Fitting a nanobody to a charged helical surface

A surface that mixes charged and nonpolar side chains sets a binder two tasks at once: it must cover the greasy patches closely, and it must offer partners to any charges it shields from water. The target here, 2-C-methyl-D-erythritol 2,4-cyclodiphosphate synthase from Bacteroidota, presented such a surface, built mostly from helices. The binder was a nanobody (VHH). Every statement about binding comes from a computed assessment of a modelled interface, so neither structures nor outcomes were measured.

The target sequence was: MSYRIGFGVDYHQLVTGKKLWIGGIEIPHDKGATGHSDADVLLHAICDALLGALSLGDIGVHFPNNSDKYKDIDSKILLRETFDLIQKEGYDVVNIDSTICLERPRINPYVMKMRETIAPIVHLSVRDVSIKATTTEQMGFVGREEGLKAYATVLLEKKSENVAMGEM

The starting nanobody was: DVQLQESGGGLVQAGGSLRLSCAASGSILSLLEVGWWRQAPGKEREFVARIILSKSIKLADSVKGRFTISIDSAENTLALQMNRLKPEDTAVYYCFAILKEAYWGQGTQVTVSS

A model of the two together, with the target as the first chain:
């Protein structure tokens, strides 16, 4: 069996008047993230980790922000398409570990719903999707509530009987 | 919130057919994804079939050629037509949807006897 590790990092600016999407769910707050798609920092970091594990580049290579196809798109769709690419390469996801750096709002009440949303998209059980949160204790751009970031690592496993070279 | 209710499970002999249905509380056509998963005793829940609306259908390799997934927009239901059933298809089958988050039905038992 062959295993591959991936790592992803993403950052987004927080502004008033935008919805806050993290981990595939909307979180009530007076600020939201700007950027590509719905700017879901966690799903983007996970996509980058998945792509990176197979040396396929990053989310911007596969879903360019200057393409009308991906404008304002729900990042759950980006995660689904990224996962389909991973499966086409002949890999399954083993687990995901992640950390969200965000001063406010508190996200602990939403973590289980994020895990429940992400897991079926990447064909995992909930127990294989770990999401942790931290603040910077009011230091830096995260602490000043100017932005947020996420880190993700993934482990991929080569499918034992499948060579994804030919899809029937 | 999306509420999902499965129906159509039951006992069937190997080689037989069964049709599952899933009713949704809101319009199925407004969802991002709908599908079916199953869980056999002592095993983890596994993917069976999905529709990404207006785009594509995907089925698990183990059911390709035997199962068909479809939407009945008039009845606002998702269906799974299961043909040439095998004992290894025995499981609780769950309706699944994605919109603002992931949603699951309560499941319906399908038992395939030898």
């Amino acid at each position: 069996m062959s295993y591959r590790i991936g790592f992803g990092v993403d950052y987004h600016q927080l502004v008033t008047g935008k919805k806050l999407w993290i981990g595939g769910i909307e979180i009530p707050h007076d600020k939201g993230a700007t950027g590509h798609s719905d700017a879901d920092v966690l799903l983007h970091a996970i996509c980058d980790a998945l792509l990176g594990a197979l040396s396929l580049g990053d989310i911007g290579v596969h879903f360019p922000n200057n393409s009308d196809k991906y404008k304002d798109i729900d990042s759950k769709i980006l995660l689904r398409e990224t996962f389909d690419l991973i499966q086409k390469e002949g890999y399954d996801v083993v687990n995901i570990d992640s950390t969200i750096c965000l001063e406010r709002p508190r996200i602990n009440p939403y973590v289980m719903k994020m895990r429940e949303t992400i897991a079926p998209i990447v064909h995992l059980s909930v127990r294989d999707v770990s999401i942790k949160a931290t603040t910077t204790e009011q230091m830096g751009f995260v602490g000043r509530e100017e932005g947020l970031k996420a880190y993700a690592t993934v482990l991929l496993e080569k499918k034992s009987e499948n060579v994804a070279m030919g899809e029937m | 919130d999306v509420q999902l209710q499965e129906s159509g499970g039951g006992l069937v002999q190997a080689g037989g057919s069964l049709r599952l249905s899933c009713a949704a509380s809101g319009s199925i056509l407004s969802l991002l994804e709908v599908g079916w998963w199953r869980q056999a005793p002592g095993k983890e829940r596994e993917f069976v079939a999905r529709i990404i609306l207006s785009k594509s259908i995907k089925l698990a390799d183990s059911v390709k050629g035997r199962f068909t997934i479809s939407i009945d927009s008039a009845e606002n239901t998702l269906a799974l037509q299961m043909n040439r059933l095998k004992p290894e298809d025995t499981a609780v089958y769950y309706c699944f949807a994605i919109l603002k988050e992931a949603y699951w039905g309560q499941g319906t038992q399908v038992t395939v006897s030898s």

Residues are numbered sequentially along each chain, not by an antibody scheme. In the starting model, binder E33 paired with target R80, and binder R50 and K58 paired with target D84. Binder W37, F47, F96, I98 and W104 covered a patch formed by target P120, I121 and H123. A script chose each swap and made it in the best design so far, called the parent, which was replaced only when a variant outranked it.

The first variant, R50N in CDR2, was disfavored by the calculation. Binder R50 had occupied a mixed environment, lying against the like-charged target R80 while forming a salt bridge with target D84. The shorter, neutral asparagine removed the repulsion, but it also lost the salt bridge and only grazed R80. The arginine's reach and its acidic partner were apparently worth more than the cost of a positive neighbor, and the starting design remained the parent.

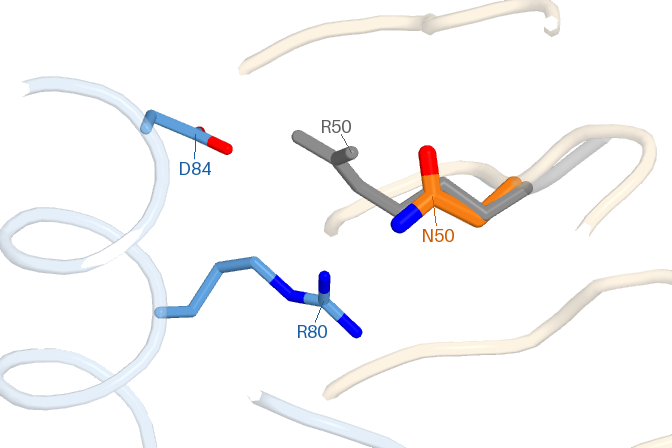
The R50N swap is shown with the old side chain in gray, the new one in orange, and target R80 and D84 in blue. The close-ups each come from a single predicted structure, whose polar contacts are dashed; only those that persist from model to model count as bonds in the text.

F96K, at the base of CDR3, was strongly disfavored. In the parent, the phenylalanine ring rested on target P120, a common pairing because proline offers a nonpolar ring to an aromatic face. With lysine there, the nanobody could not be placed reliably on the target, so no new contacts could be assigned. A flexible, charged chain was probably a poor substitute in this nonpolar part of the interface.

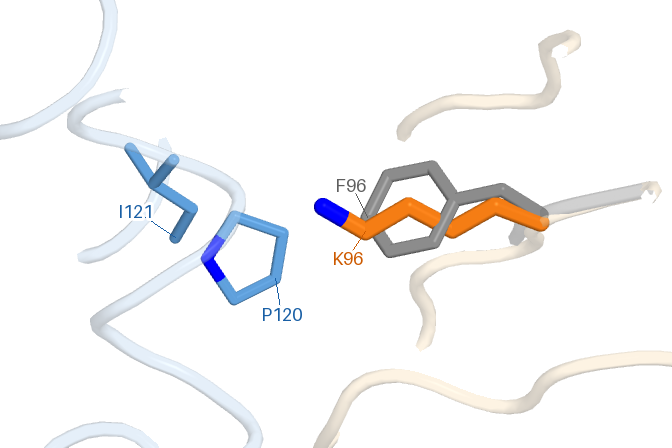
The F96K variant is laid onto the parent's pose beside target P120 and I121.

The calculation also strongly disfavored L32F in CDR1. Binder L32 had leaned against target D74, whereas the phenylalanine variant yielded no trustworthy arrangement of the two proteins. Both side chains are hydrophobic, which suggested that the difficulty lay in size or shape: a broad, rigid ring cannot always use the space that suits a branched chain.

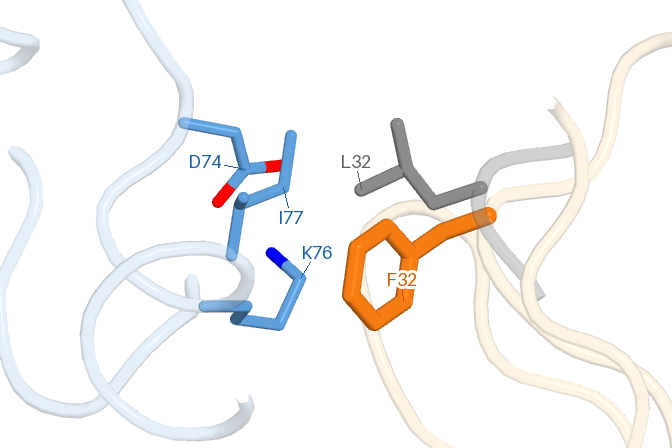
Binder L32F appears with target D74, K76 and I77.

A102G in CDR3 was disfavored by a wide margin. The alanine had touched target T117 and made a backbone hydrogen bond to it, but the glycine variant had no dependable docked position. Glycine retains the backbone groups needed for such a bond, so the likelier causes were the missing methyl group and the added freedom of the loop.

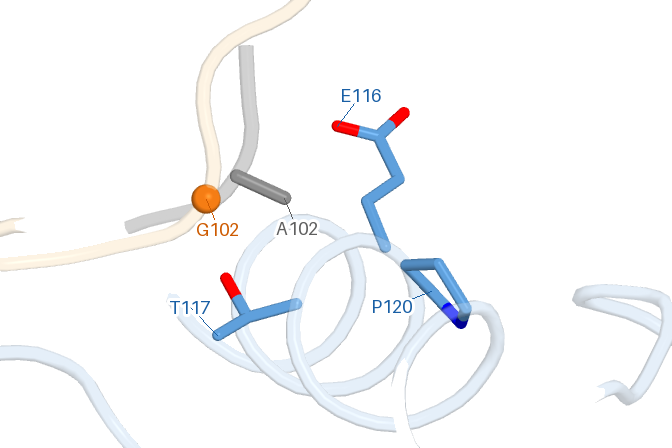
The A102G swap is seen alongside target E116, T117 and P120.

Returning to CDR1, L32K was heavily disfavored by the calculation. Since the leucine lay against target D74, a positive side chain might have been expected to gain a salt bridge. Instead, the modelled complex became too uncertain to interpret. A nearby opposite charge was evidently not enough, perhaps because lysine could not reproduce the compact packing of leucine.

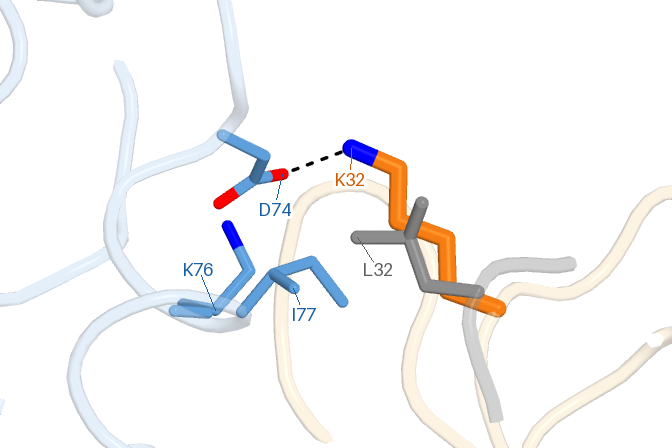
Target D74, K76 and I77 are drawn around the L32K swap.

The next variant carried L99V in CDR3 and was strongly disfavored. Binder L99 had only brushed target D74 and K76, yet with valine no reliable pose emerged. Those faint contacts did not explain so large an effect. Valine branches closer to the backbone and may have changed the loop's preferred shape.

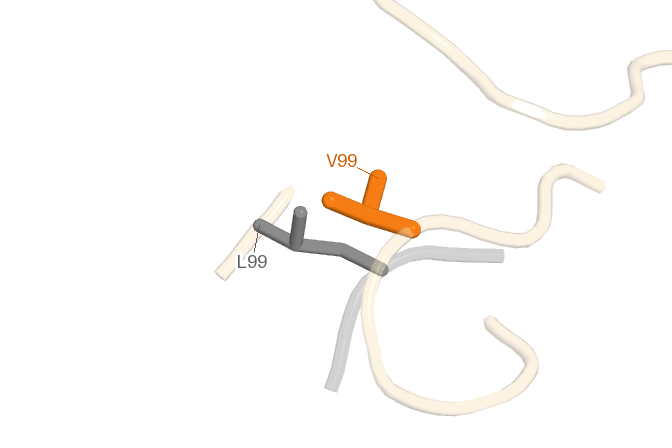
The L99V swap is shown with no target residue near enough to be drawn.

With A102W, the calculation again strongly disfavored the variant. Alanine's contact and backbone hydrogen bond with target T117 gave way to a complex whose geometry could not be trusted. Taken with the glycine result, this suggested that the position suited a small side chain, tolerating neither its removal nor a great increase in bulk.

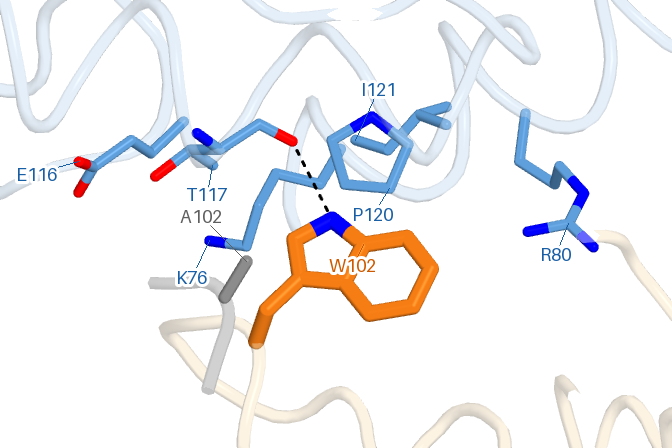
Binder A102W is shown among target K76, R80, E116, T117, P120 and I121.

L32H was sharply disfavored. The parent's leucine had sat against target D74, while the histidine variant could not be positioned with any assurance. Histidine is flatter and more polar than leucine, and either property could have spoiled the fit. The starting design was still the parent.

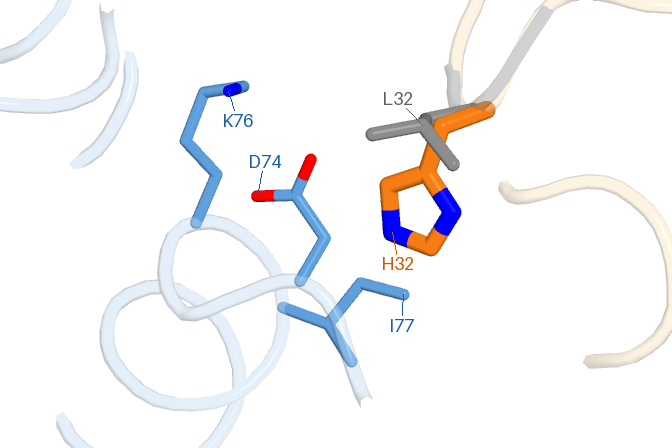
The L32H variant is overlaid on the parent's pose near target D74, K76 and I77.

E101G in CDR3 was favored by the calculation. The glutamate had lain against target K113 and formed a salt bridge with it, whereas glycine made only glancing contact with target G24, I25, K76 and T117. The contacts alone therefore did not account for the gain. An exposed salt bridge often contributes little, because both partners must give up some water, and glycine may have let the loop settle more comfortably. This variant became the parent.

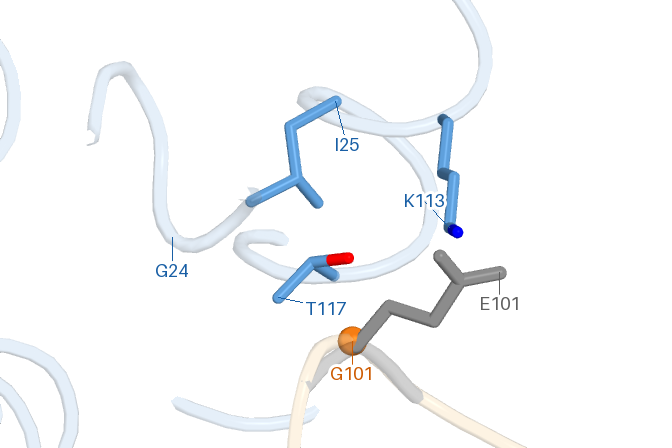
The E101G swap appears with target G24, I25, K113 and T117.

On this new parent, F96Y was disfavored. Phenylalanine had covered target P120, but tyrosine left that contact and merely skimmed target R80. Elsewhere, binder I98 lost its packing against target I121, although binder L32 gained contact with target K76. The added hydroxyl seemed to disturb the nonpolar cluster, in keeping with the earlier lysine result, and phenylalanine was retained.

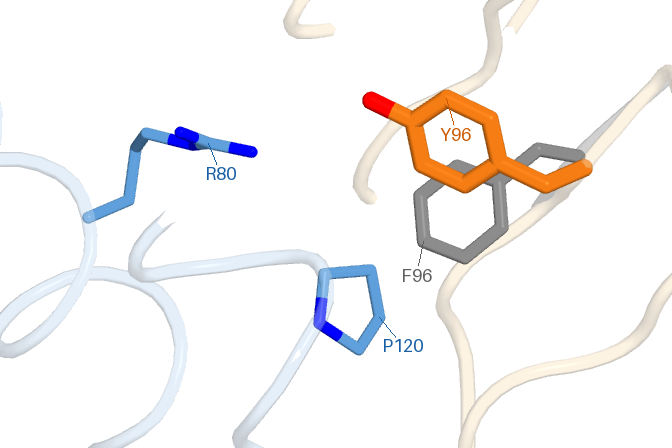
Binder F96Y is drawn with target R80 and P120.

The calculation strongly disfavored R50W. Tryptophan lay against target R80, as arginine had, and did so without charge repulsion, but it could not form the salt bridge to target D84. Both replacements at this position had now lost that bridge and fallen behind, which pointed to the ion pair as the valuable feature. The bulk of the indole ring may have added to the penalty.

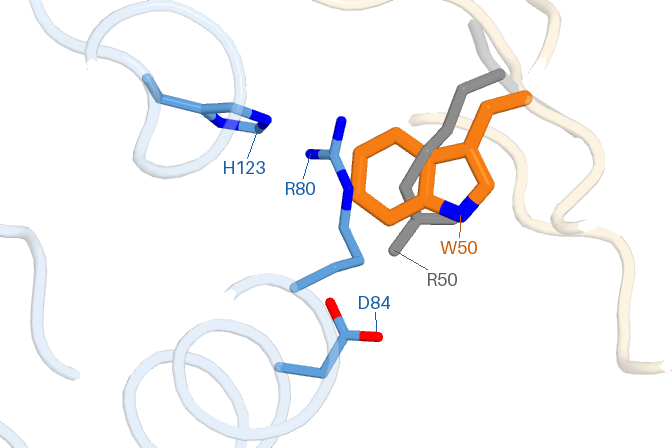
The R50W swap is shown beside target R80, D84 and H123.

L32Y was disfavored by a large margin. In place of the leucine's contact with target D74, there was no credible docked structure to examine. Tyrosine could in principle donate a hydrogen bond to an aspartate, but it fared like the other rings tried here, again suggesting a restriction on shape.

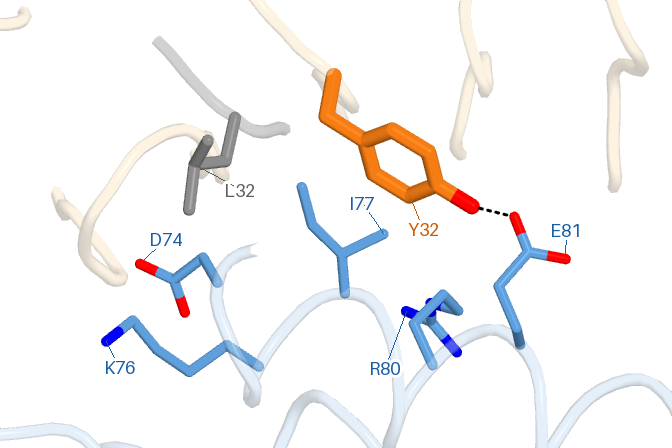
Binder L32Y appears with target D74, K76, I77, R80 and E81.

The calculation favored I98L in CDR3. Isoleucine had touched both target K76 and I121, while leucine packed against I121 alone. The two residues are isomers, so the swap kept the size and hydrophobic character and moved only the branch point. Leucine may have met I121 with less strain, though the contacts did not establish this. The parent now carried E101G+I98L.

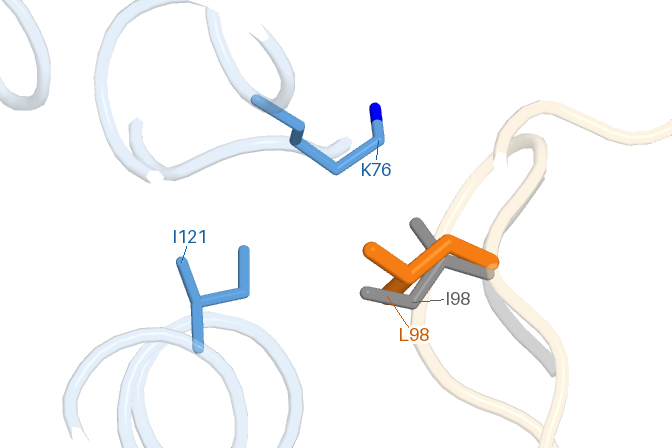
The I98L swap is drawn with target K76 and I121.

L32F was then tried on this parent and was strongly disfavored. This time the model could be interpreted, and the nanobody had moved. Leucine had contacted target D74 and K76, whereas phenylalanine lay farther along the helix, against target I77, R80 and E81. Binder K58 gained a hydrogen bond to target Q87, but lost its salt bridge to target D84 and approached the like-charged target K159. The backbone hydrogen bond from binder L99 to target K76 disappeared, as did the contact of binder K100 with target W21. The ring appeared to find room only at the expense of interactions elsewhere.

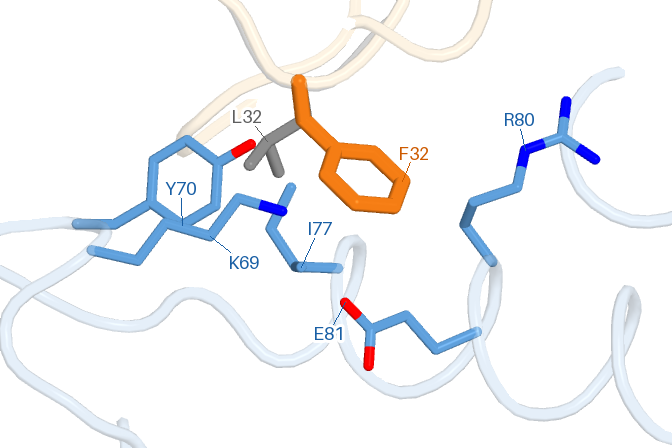
For L32F, the parent is laid onto the variant's pose, with target K69, Y70, I77, R80 and E81 drawn.

I52L in CDR2 was favored by the calculation. Both isomers rested against target R80, whose long side chain offers nonpolar surface beneath its charged tip. The differences lay among the neighbors: binder K58 gained a hydrogen bond to target Q87, binder R50 stopped pressing against target R80, and binder K55 lost a salt bridge to target E81. The new bond and the looser contact between arginines may together have outweighed that loss. The swap was kept, giving a parent with E101G+I98L+I52L.

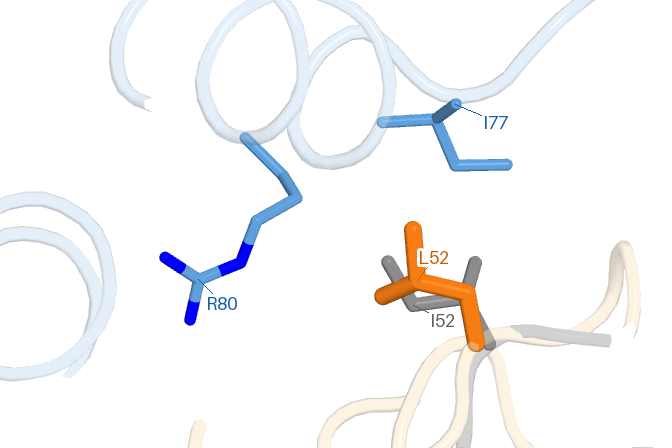
Binder I52L is shown next to target I77 and R80.

L32R was heavily disfavored. Leucine in this parent touched target D74, K76 and I77. Arginine kept the contacts with D74 and I77 and added a salt bridge to D74, but no longer packed against K76. Even a modelled ion pair thus failed to compensate, supporting the inference from lysine and the rings that this position suited a compact aliphatic side chain.

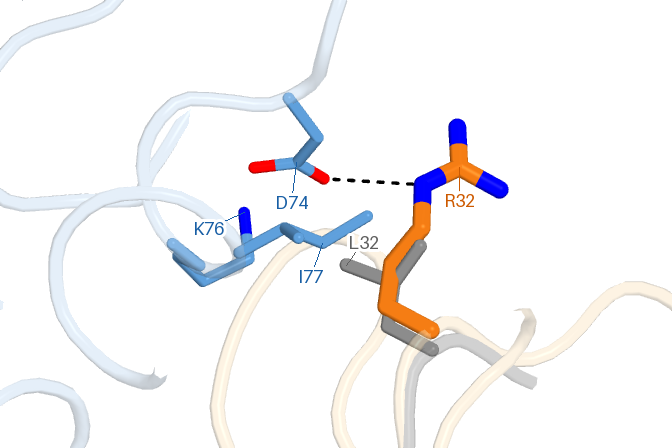
The L32R swap is seen with target D74, K76 and I77.

A102W, repeated on the current parent, was strongly disfavored by the calculation. Alanine had simply touched target T117, whereas tryptophan spread over target T117, P120 and I121 and formed a hydrogen bond to the T117 backbone. However, the nanobody changed position. Binder L98 picked up target K76, but binder W37 lost target P120 and H123, and binder E44 lost its salt bridge to target R127. The large side chain seemed to win its own contacts by displacing those of the framework, and it was not kept.

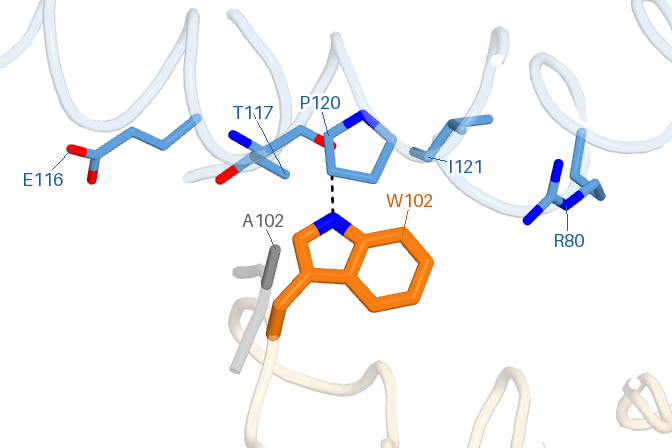
Binder A102W is drawn with target R80, E116, T117, P120 and I121.

The best design overall was therefore I52L+I98L+E101G. The calculation strongly favored it over the starting nanobody, and its interface was predicted with confidence.

Its sequence was: DVQLQESGGGLVQAGGSLRLSCAASGSILSLLEVGWWRQAPGKEREFVARILLSKSIKLADSVKGRFTISIDSAENTLALQMNRLKPEDTAVYYCFALLKGAYWGQGTQVTVSS

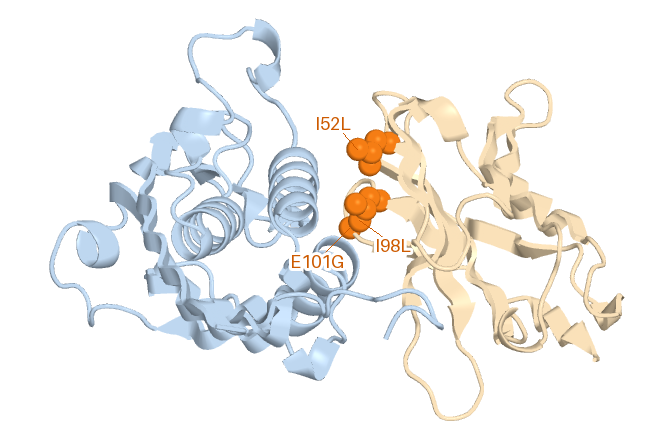
The whole final complex is shown with the target in pale blue, the binder in pale orange, and the residues changed by I52L+I98L+E101G as orange spheres.

For this target, the predictions favored a binder with aromatic and aliphatic side chains over the nonpolar patch: binder W37, F96 and W104 on target P120, binder W37 and F47 on target H123, and binder L98 on target I121. Around that patch they favored complementary charges, with binder R50 and K58 meeting target D84, binder E33 meeting target R80, and binder E44 meeting target R127. Of these positions only 50, 96 and 98 were varied, so the roles of the others rested on modelled contacts alone.

Elsewhere on the binder, the predictions favored leucine at 32 against target D74, K76 and I77, leucine at 52 against target R80, leucine at 99, glycine at 101, and alanine at 102 against target T117. They disfavored rings or long positive chains at 32, added polarity at 96, valine at 99, glycine or tryptophan at 102, and swaps at 50 that gave up the salt bridge. In general, they favored side chains that fitted the existing pose over those that gained local contacts by moving the whole nanobody.